The surface this nanobody covers on the prophage integrase IntS is built from two neighbouring loops and the short strands beside them. It is mostly polar, with several basic side chains and a few small nonpolar spots. The structures here are computed, and so is every verdict on binding, with no experiment behind either.

Target sequence: MALSDTAIRNAKPQTKQYKLFDGGGLFLIVRPTGAKLWRLKYRFGGKELQLSIGTYPETTLKEARERREDARRTMDAGADPSVERKKVAAAAVLAAGSTFSVIAEE

Starting nanobody: EVQLVESGGGLVQPGGSLRLSCAASGYTISRRDQGWYRQAPGKGREFVAAINSDGSTNYADSVKGRFTISRDNSKNTVYLQMNSLRAEDTAVYYCAAPHRPDDDSLYWGQGTQVTVSS

Predicted complex (target, then binder):
């Protein structure tokens, strides 16, 4: 069953997180604090994997679906979308080399 | 060890205001989501408001426009400003935070009673 913007906006936080599914492996996690996180579940190399797509509402339903299709095209080209994401992230860190920034949990 | 300590509850007349505080220790509030839930007699805990690590906020429909959540990172404290209080806001208010960023369970404070009565 595909999601609508109305269903997403009306999804209320609960004391445990839950998922809302759009199909094609795309789903939204509703966190207990109300954060709404897009995930893409997919298969690659015989394994089931997940890719973080973004956060609603900054990443809209339309954009999440577009990113799902982008990931499908990456897989059709023989590459793992998660690995491609990591390569892009690593390249961005190197391009910012004078700062040597590291994302830290603090 | 994570601890959440609520304060600021009390008895107030309808239309009045209260500000609740949730002082956190054992972690830095700027890196985690923080929220408020409430429990009225005979009911389950229901979501009230939250402030996420990125600063975005979420409110239950029943409190939107009347309650404001905020945080002070220097005091590691989250606030809930409650305005235009109604009798149906009477409940024990609990501060809540996820155990870990990706964990679906919550740390809870001890709760603070808010009573709205004539």
């Amino acid at each position: 069953m595909a999601l609508s913007d109305t269903a997403i906006r009306n999804a209320k936080p609960q004391t445990k997180q839950y998922k809302l599914f759009d199909g094609g492996g795309l789903f939204l996690i509703v966190r207990p604090t109300g954060a709404k996180l897009w995930r893409l579940k997919y298969r690659f190399g015989g394994k089931e994997l997940q890719l973080s797509i973004g956060t609603y509402p900054e990443t809209t339903l339309k954009e999440a679906r577009e990113r799902r299709e982008d990931a499908r095209r990456t897989m059709d080209a023989g590459a793992d979308p998660s690995v491609e994401r990591k390569k892009v992230a690593a390249a961005a860190v190197l391009a910012a080399g004078s700062t040597f920034s590291v994302i830290a949990e603090e | 060890e994570v601890q959440l300590v609520e304060s600021g509850g009390g008895l107030v007349q309808p239309g009045g205001s209260l500000r609740l505080s949730c002082a956190a220790s054992g972690y830095t509030i700027s890196r985690r989501d923080q929220g408020w839930y409430r429990q009225a007699p005979g009911k389950g805990r229901e979501f009230v408001a939250a402030i996420n690590s990125d600063g975005s906020t979420n409110y239950a429909d029943s409190v939107k426009g009347r309650f404001t959540i905020s945080r002070d990172n220097s005091k590691n404290t989250v606030y809930l400003q409650m305005n235009s209080l109604r009798a149906e806001d009477t409940a024990v208010y609990y501060c809540a935070a996820p155990h870990r960023p990706d964990d679906d369970s919550l740390y809870w404070g001890q709760g603070t009673q808010v009573t709205v009565s004539s």

Numbering runs sequentially along each chain and follows no antibody scheme. At the start, the binder's D33, F47, A50, N52, N58 and P98 surround target T33. Framework residues Y37 and W108 lie against target T15, and Y37 also hydrogen-bonds to the backbone of target Q14 and P32. CDR3 reaches across to target Q17 and R31.

The first variant carries R31->K/N52->L, and its predicted affinity is higher. Binder position 31, in CDR1, makes no lasting contact as either arginine or lysine. In CDR2, N52 gives up a hydrogen bond to target T33, and the leucine settles against both T33 and A35. Threonine and alanine each offer a methyl group, so nonpolar packing is a plausible source of the gain, although the two mutations are not tested apart. This becomes the working design.

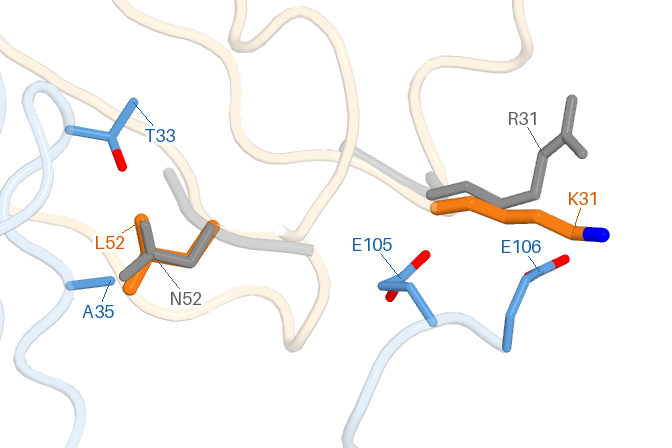
N52->L/R31->K near target T33 and A35, with old side chains in gray, new ones in orange and target residues in blue. Throughout, dashed lines are the polar contacts of just the one model drawn; some don't hold up in repeat predictions, and the text doesn't count them.

With D103->V in CDR3, the modelled interaction gets much weaker. The aspartate has a backbone hydrogen bond to target R31, whereas the valine variant cannot be placed on the target with confidence. Valine has the same backbone groups, so the effect may be indirect, with a branched, nonpolar side chain changing the shape the loop prefers. D103 stays.

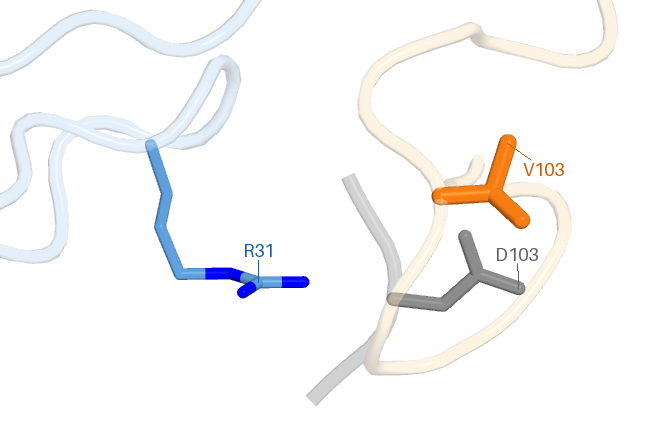
D103->V beside target R31.

R32->K/A50->V/N58->P is far inferior by the score. Binder R32 has no regular partner, but in CDR2, A50 rests on target T33, and N58 hydrogen-bonds to the T33 backbone while touching G34. No reliable complex emerges with the mutations. Valine may crowd the threonine, and proline cannot donate a hydrogen bond, but the blame cannot be divided among the three.

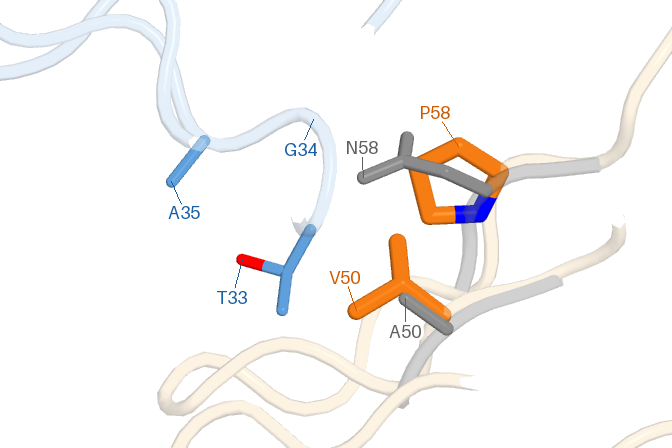
N58->P and A50->V with target T33, G34 and A35, the variant overlaid on the earlier design's pose.

H99->T, in CDR3, leaves predicted affinity essentially unchanged. Neither side chain engages the target consistently, and the loss of the contact between binder N58 and target G34 carries no evident cost. The working design keeps its histidine.

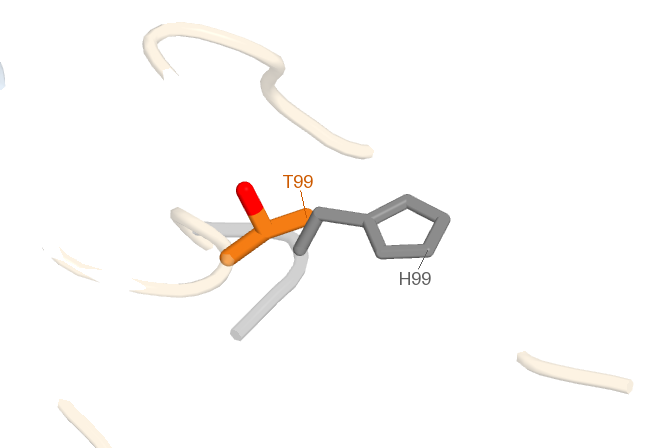
H99->T, with no target residue close enough to draw.

One position earlier, P98->G is expected to hurt badly. The proline ring lies against target T33, and with glycine the binding mode becomes uncertain. Glycine removes that packing surface and frees a backbone that proline restrains, and either could matter at the base of CDR3.

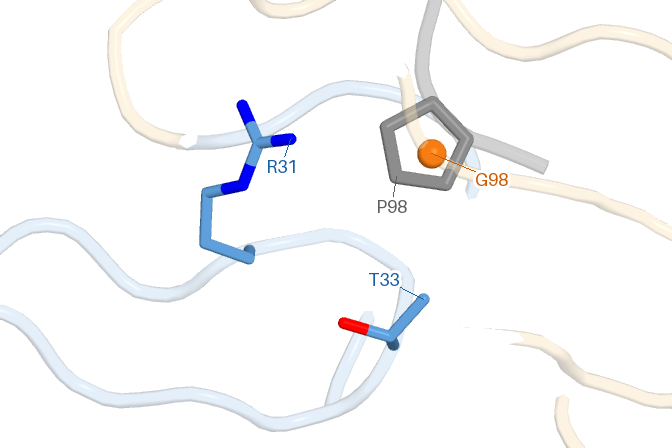
P98->G with target R31 and T33.

The modelled interaction gets stronger with L106->V, near the other end of CDR3. Leucine touches target T15 and P32, while the shorter valine touches only P32. The rest of the loop adjusts: binder P98 now also meets target P32, and P101 packs against target R31. The backbone hydrogen bonds from P101 and D103 to R31 disappear, as does the N58 contact with target G34. I infer that the smaller side chain lets CDR3 seat itself better. V106 joins the working design.

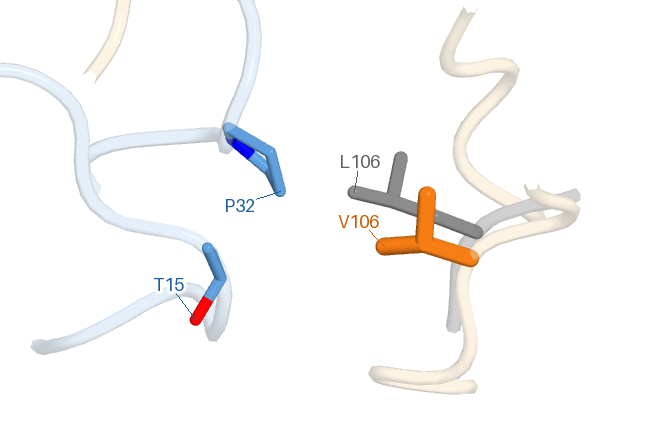
L106->V next to target T15 and P32.

Tried on this new background, H99->T again makes no real difference to the score. Binder position 99 now hydrogen-bonds to target R31, but through its backbone, which serves equally well with histidine or threonine. The mutation is not adopted here.

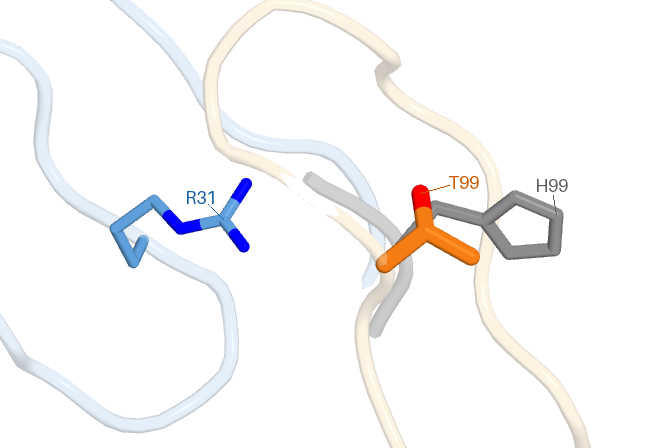
H99->T beside target R31.

Predicted affinity is much lower for the CDR3 combination P98->Q/R100->F/D104->I. In the working design, P98 covers target P32 and T33, R100 only grazes target R31, and D104 leans on target Q17. The variant has no trustworthy placement from which to read new contacts. Losing the proline is a likely contributor, given the glycine result, though two new hydrophobic side chains on the loop may add to the damage.

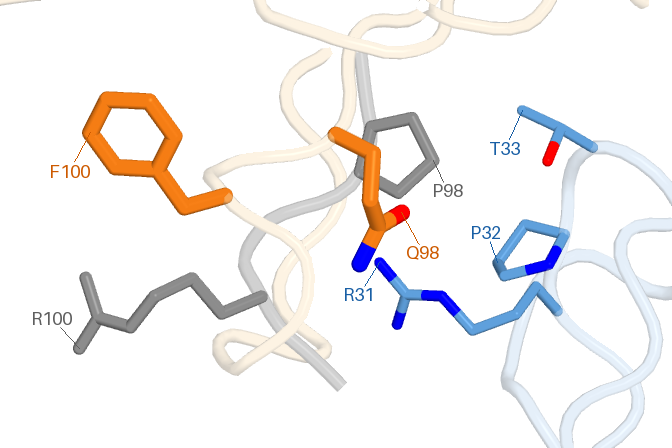
P98->Q and R100->F with target R31, P32 and T33, the variant overlaid on the earlier design's pose.

P98->W/P101->L also falls far below the working design by the score. Besides the packing at P98, this disturbs P101, which lies on target R31 and L37 and makes a backbone hydrogen bond to Q17. The prediction no longer settles on a convincing complex. Both replacements are nonpolar, which suggests that hydrophobic bulk cannot stand in for the compact shape and rigidity of the two prolines.

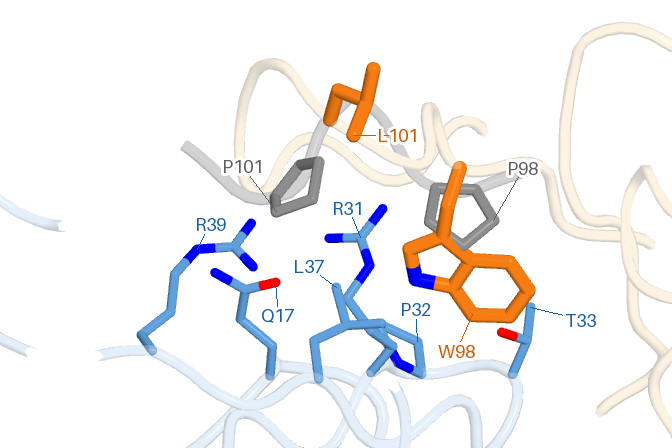
P101->L and P98->W with target Q17, R31, P32, T33, L37 and R39, the variant overlaid on the earlier design's pose.

In CDR2, S56->Y makes the modelled interaction much weaker. The serine has no persistent contact with the target, yet the tyrosine variant finds no dependable binding mode. The contacts do not explain this one.

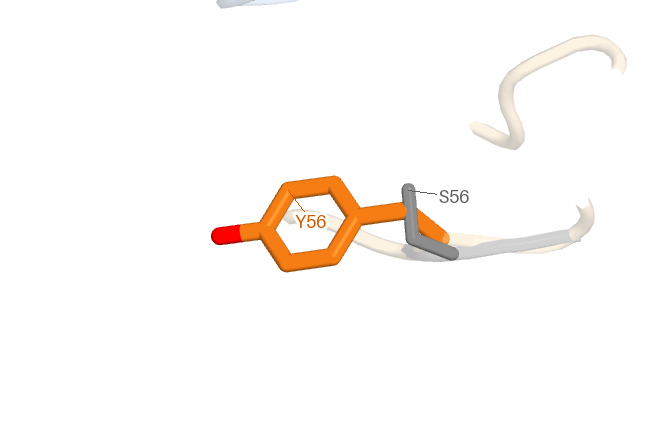
S56->Y overlaid on the earlier design's pose, with no target residue close enough to draw.

The CDR3 pair R100->D/P101->Y is expected to hurt. Both new residues make backbone hydrogen bonds to target R31, and the tyrosine retains the packing on R31 and L37. What goes missing is the backbone bond from binder position 101 to target Q17. That loss, or a looser loop without proline, may outweigh the added bonds.

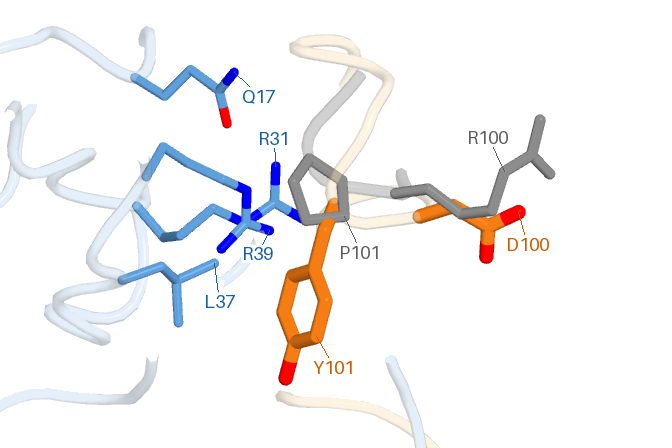
P101->Y/R100->D with target Q17, R31, L37 and R39.

For Q34->F/P101->E/V106->T, predicted affinity is lower. Binder position 34, in CDR1, only brushes target T33 with either side chain. E101 keeps the contact with target L37 and forms a salt bridge with R39, but gives up the R31 packing and the Q17 bond. The more polar T106 makes only glancing contact with target T15 and P32, where valine sat against P32. An exposed salt bridge often yields little because both partners must shed water, and here it apparently fails to offset the losses.

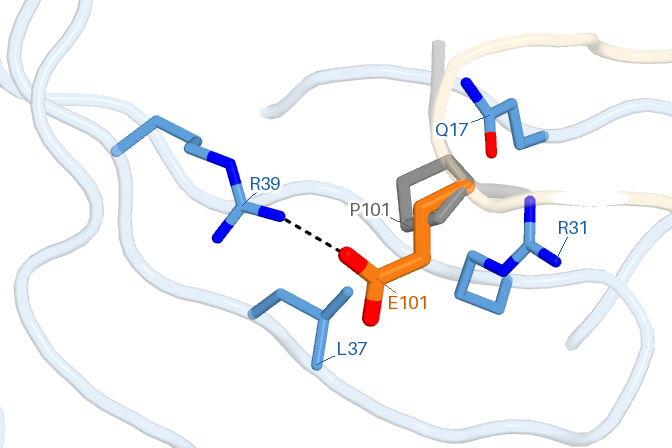
P101->E with target Q17, R31, L37 and R39.

Q34->I/H99->T/R100->E is superior by the score. The mutated positions hardly change their contacts: I34 still skims target T33, T99 keeps the backbone bond to target R31, and E100 remains at the fringe of that arginine. Elsewhere, binder D104 gains a hydrogen bond to the backbone of target Q17. Replacing a positive charge with a negative one near R31 makes electrostatic sense, but it is not isolated here, and aspartate at 100 was part of an inferior variant. Since H99->T alone was neutral, the other two are the likelier contributors. All three enter the working design.

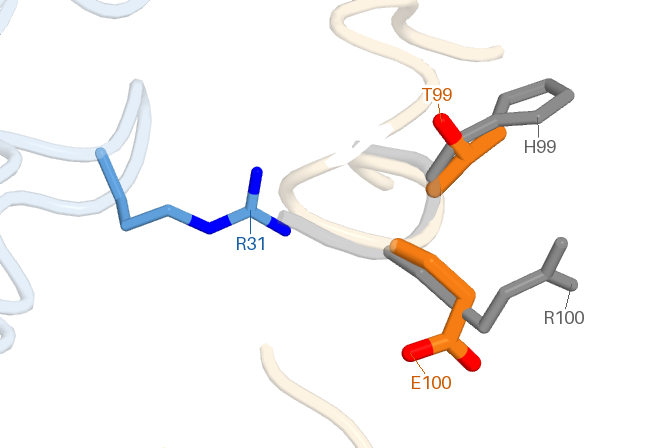
H99->T and R100->E beside target R31.

The modelled interaction gets weaker with R32->Y/D103->V. Neither binder position holds a contact before or after, yet two interactions vanish elsewhere: the salt bridge from framework D61 to target K12, and the new bond from D104 to target Q17. This fits an indirect role for D103 in shaping CDR3, although the CDR1 tyrosine may share responsibility.

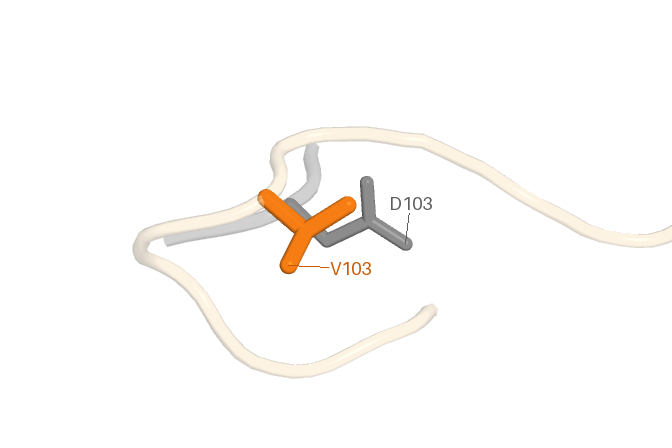
D103->V, with no target residue close enough to draw.

Back in CDR2, L52->F is inferior by the score. Phenylalanine covers the same target residues as leucine, T33 and A35, and binder D102 even gains a salt bridge with target R39. The contacts alone do not account for the drop, but a broad, flat ring may fit these small side chains less well than leucine does.

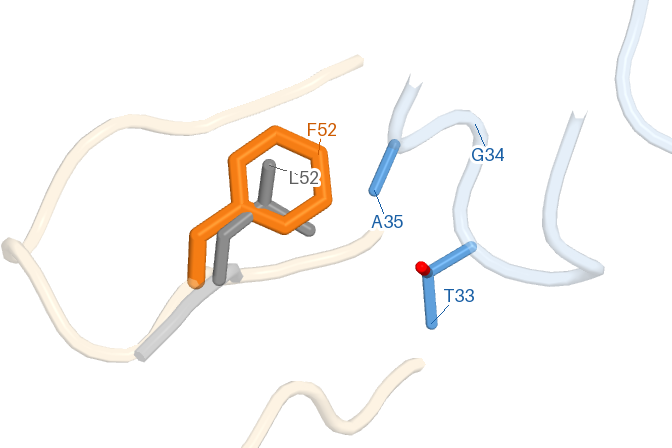
L52->F with target T33, G34 and A35.

L52->Y/P98->K/P101->L lowers predicted affinity sharply. It replaces the leucine on target T33 and A35, the proline on P32 and T33, and the proline on R31 and L37, and no credible complex remains. Each position has already figured in a poorer variant, so none can be singled out.

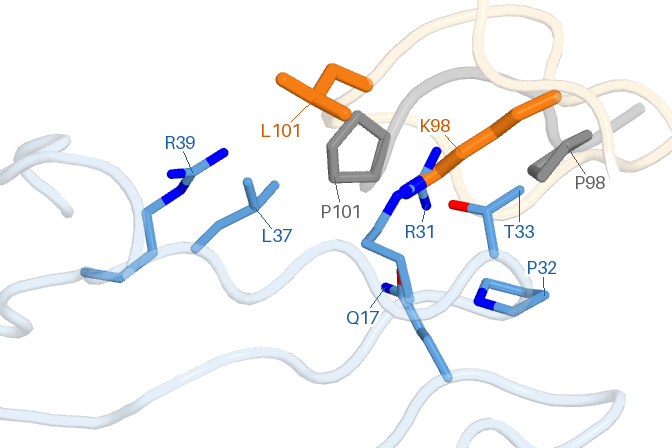
P101->L and P98->K with target Q17, R31, P32, T33, L37 and R39, the variant overlaid on the earlier design's pose.

The best design overall therefore carries R31->K/Q34->I/N52->L/H99->T/R100->E/L106->V. It is far superior to the start by the score, though its predicted interface is only moderately confident and leaves binder D54 near the like charge of target E58.

Final nanobody: EVQLVESGGGLVQPGGSLRLSCAASGYTISKRDIGWYRQAPGKGREFVAAILSDGSTNYADSVKGRFTISRDNSKNTVYLQMNSLRAEDTAVYYCAAPTEPDDDSVYWGQGTQVTVSS

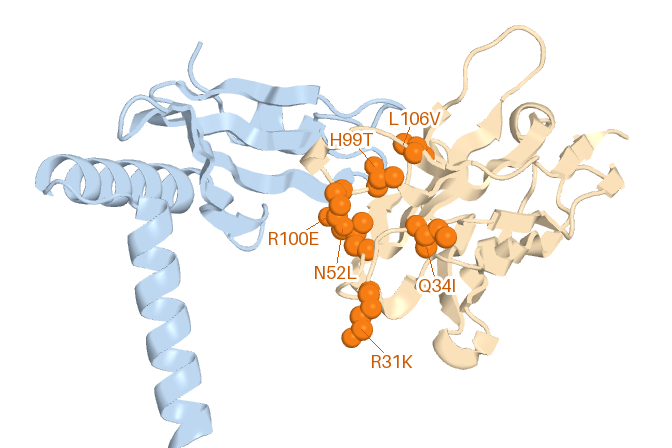
The whole final complex, with the target in pale blue, the binder in pale orange and side chains that differ from the start as orange spheres.

The predictions favor a binder that encloses target P32 and T33 with compact side chains: leucine at 52, proline at 98 and valine at 106, alongside A50 and the hydrogen bonds from D33 and N58. Framework Y37, F47 and W108 cover the target loop from P13 to T15, and D61 pairs with target K12, though these were never varied. Toward target Q17, R31 and L37, the models prefer proline at 101, backbone hydrogen bonds and an acidic CDR3 that retains D103. They argue against replacing either CDR3 proline, against aromatic rings at 52 or 56, and against counting on a salt bridge to target R39, which accompanied lower predicted affinity both times it appeared.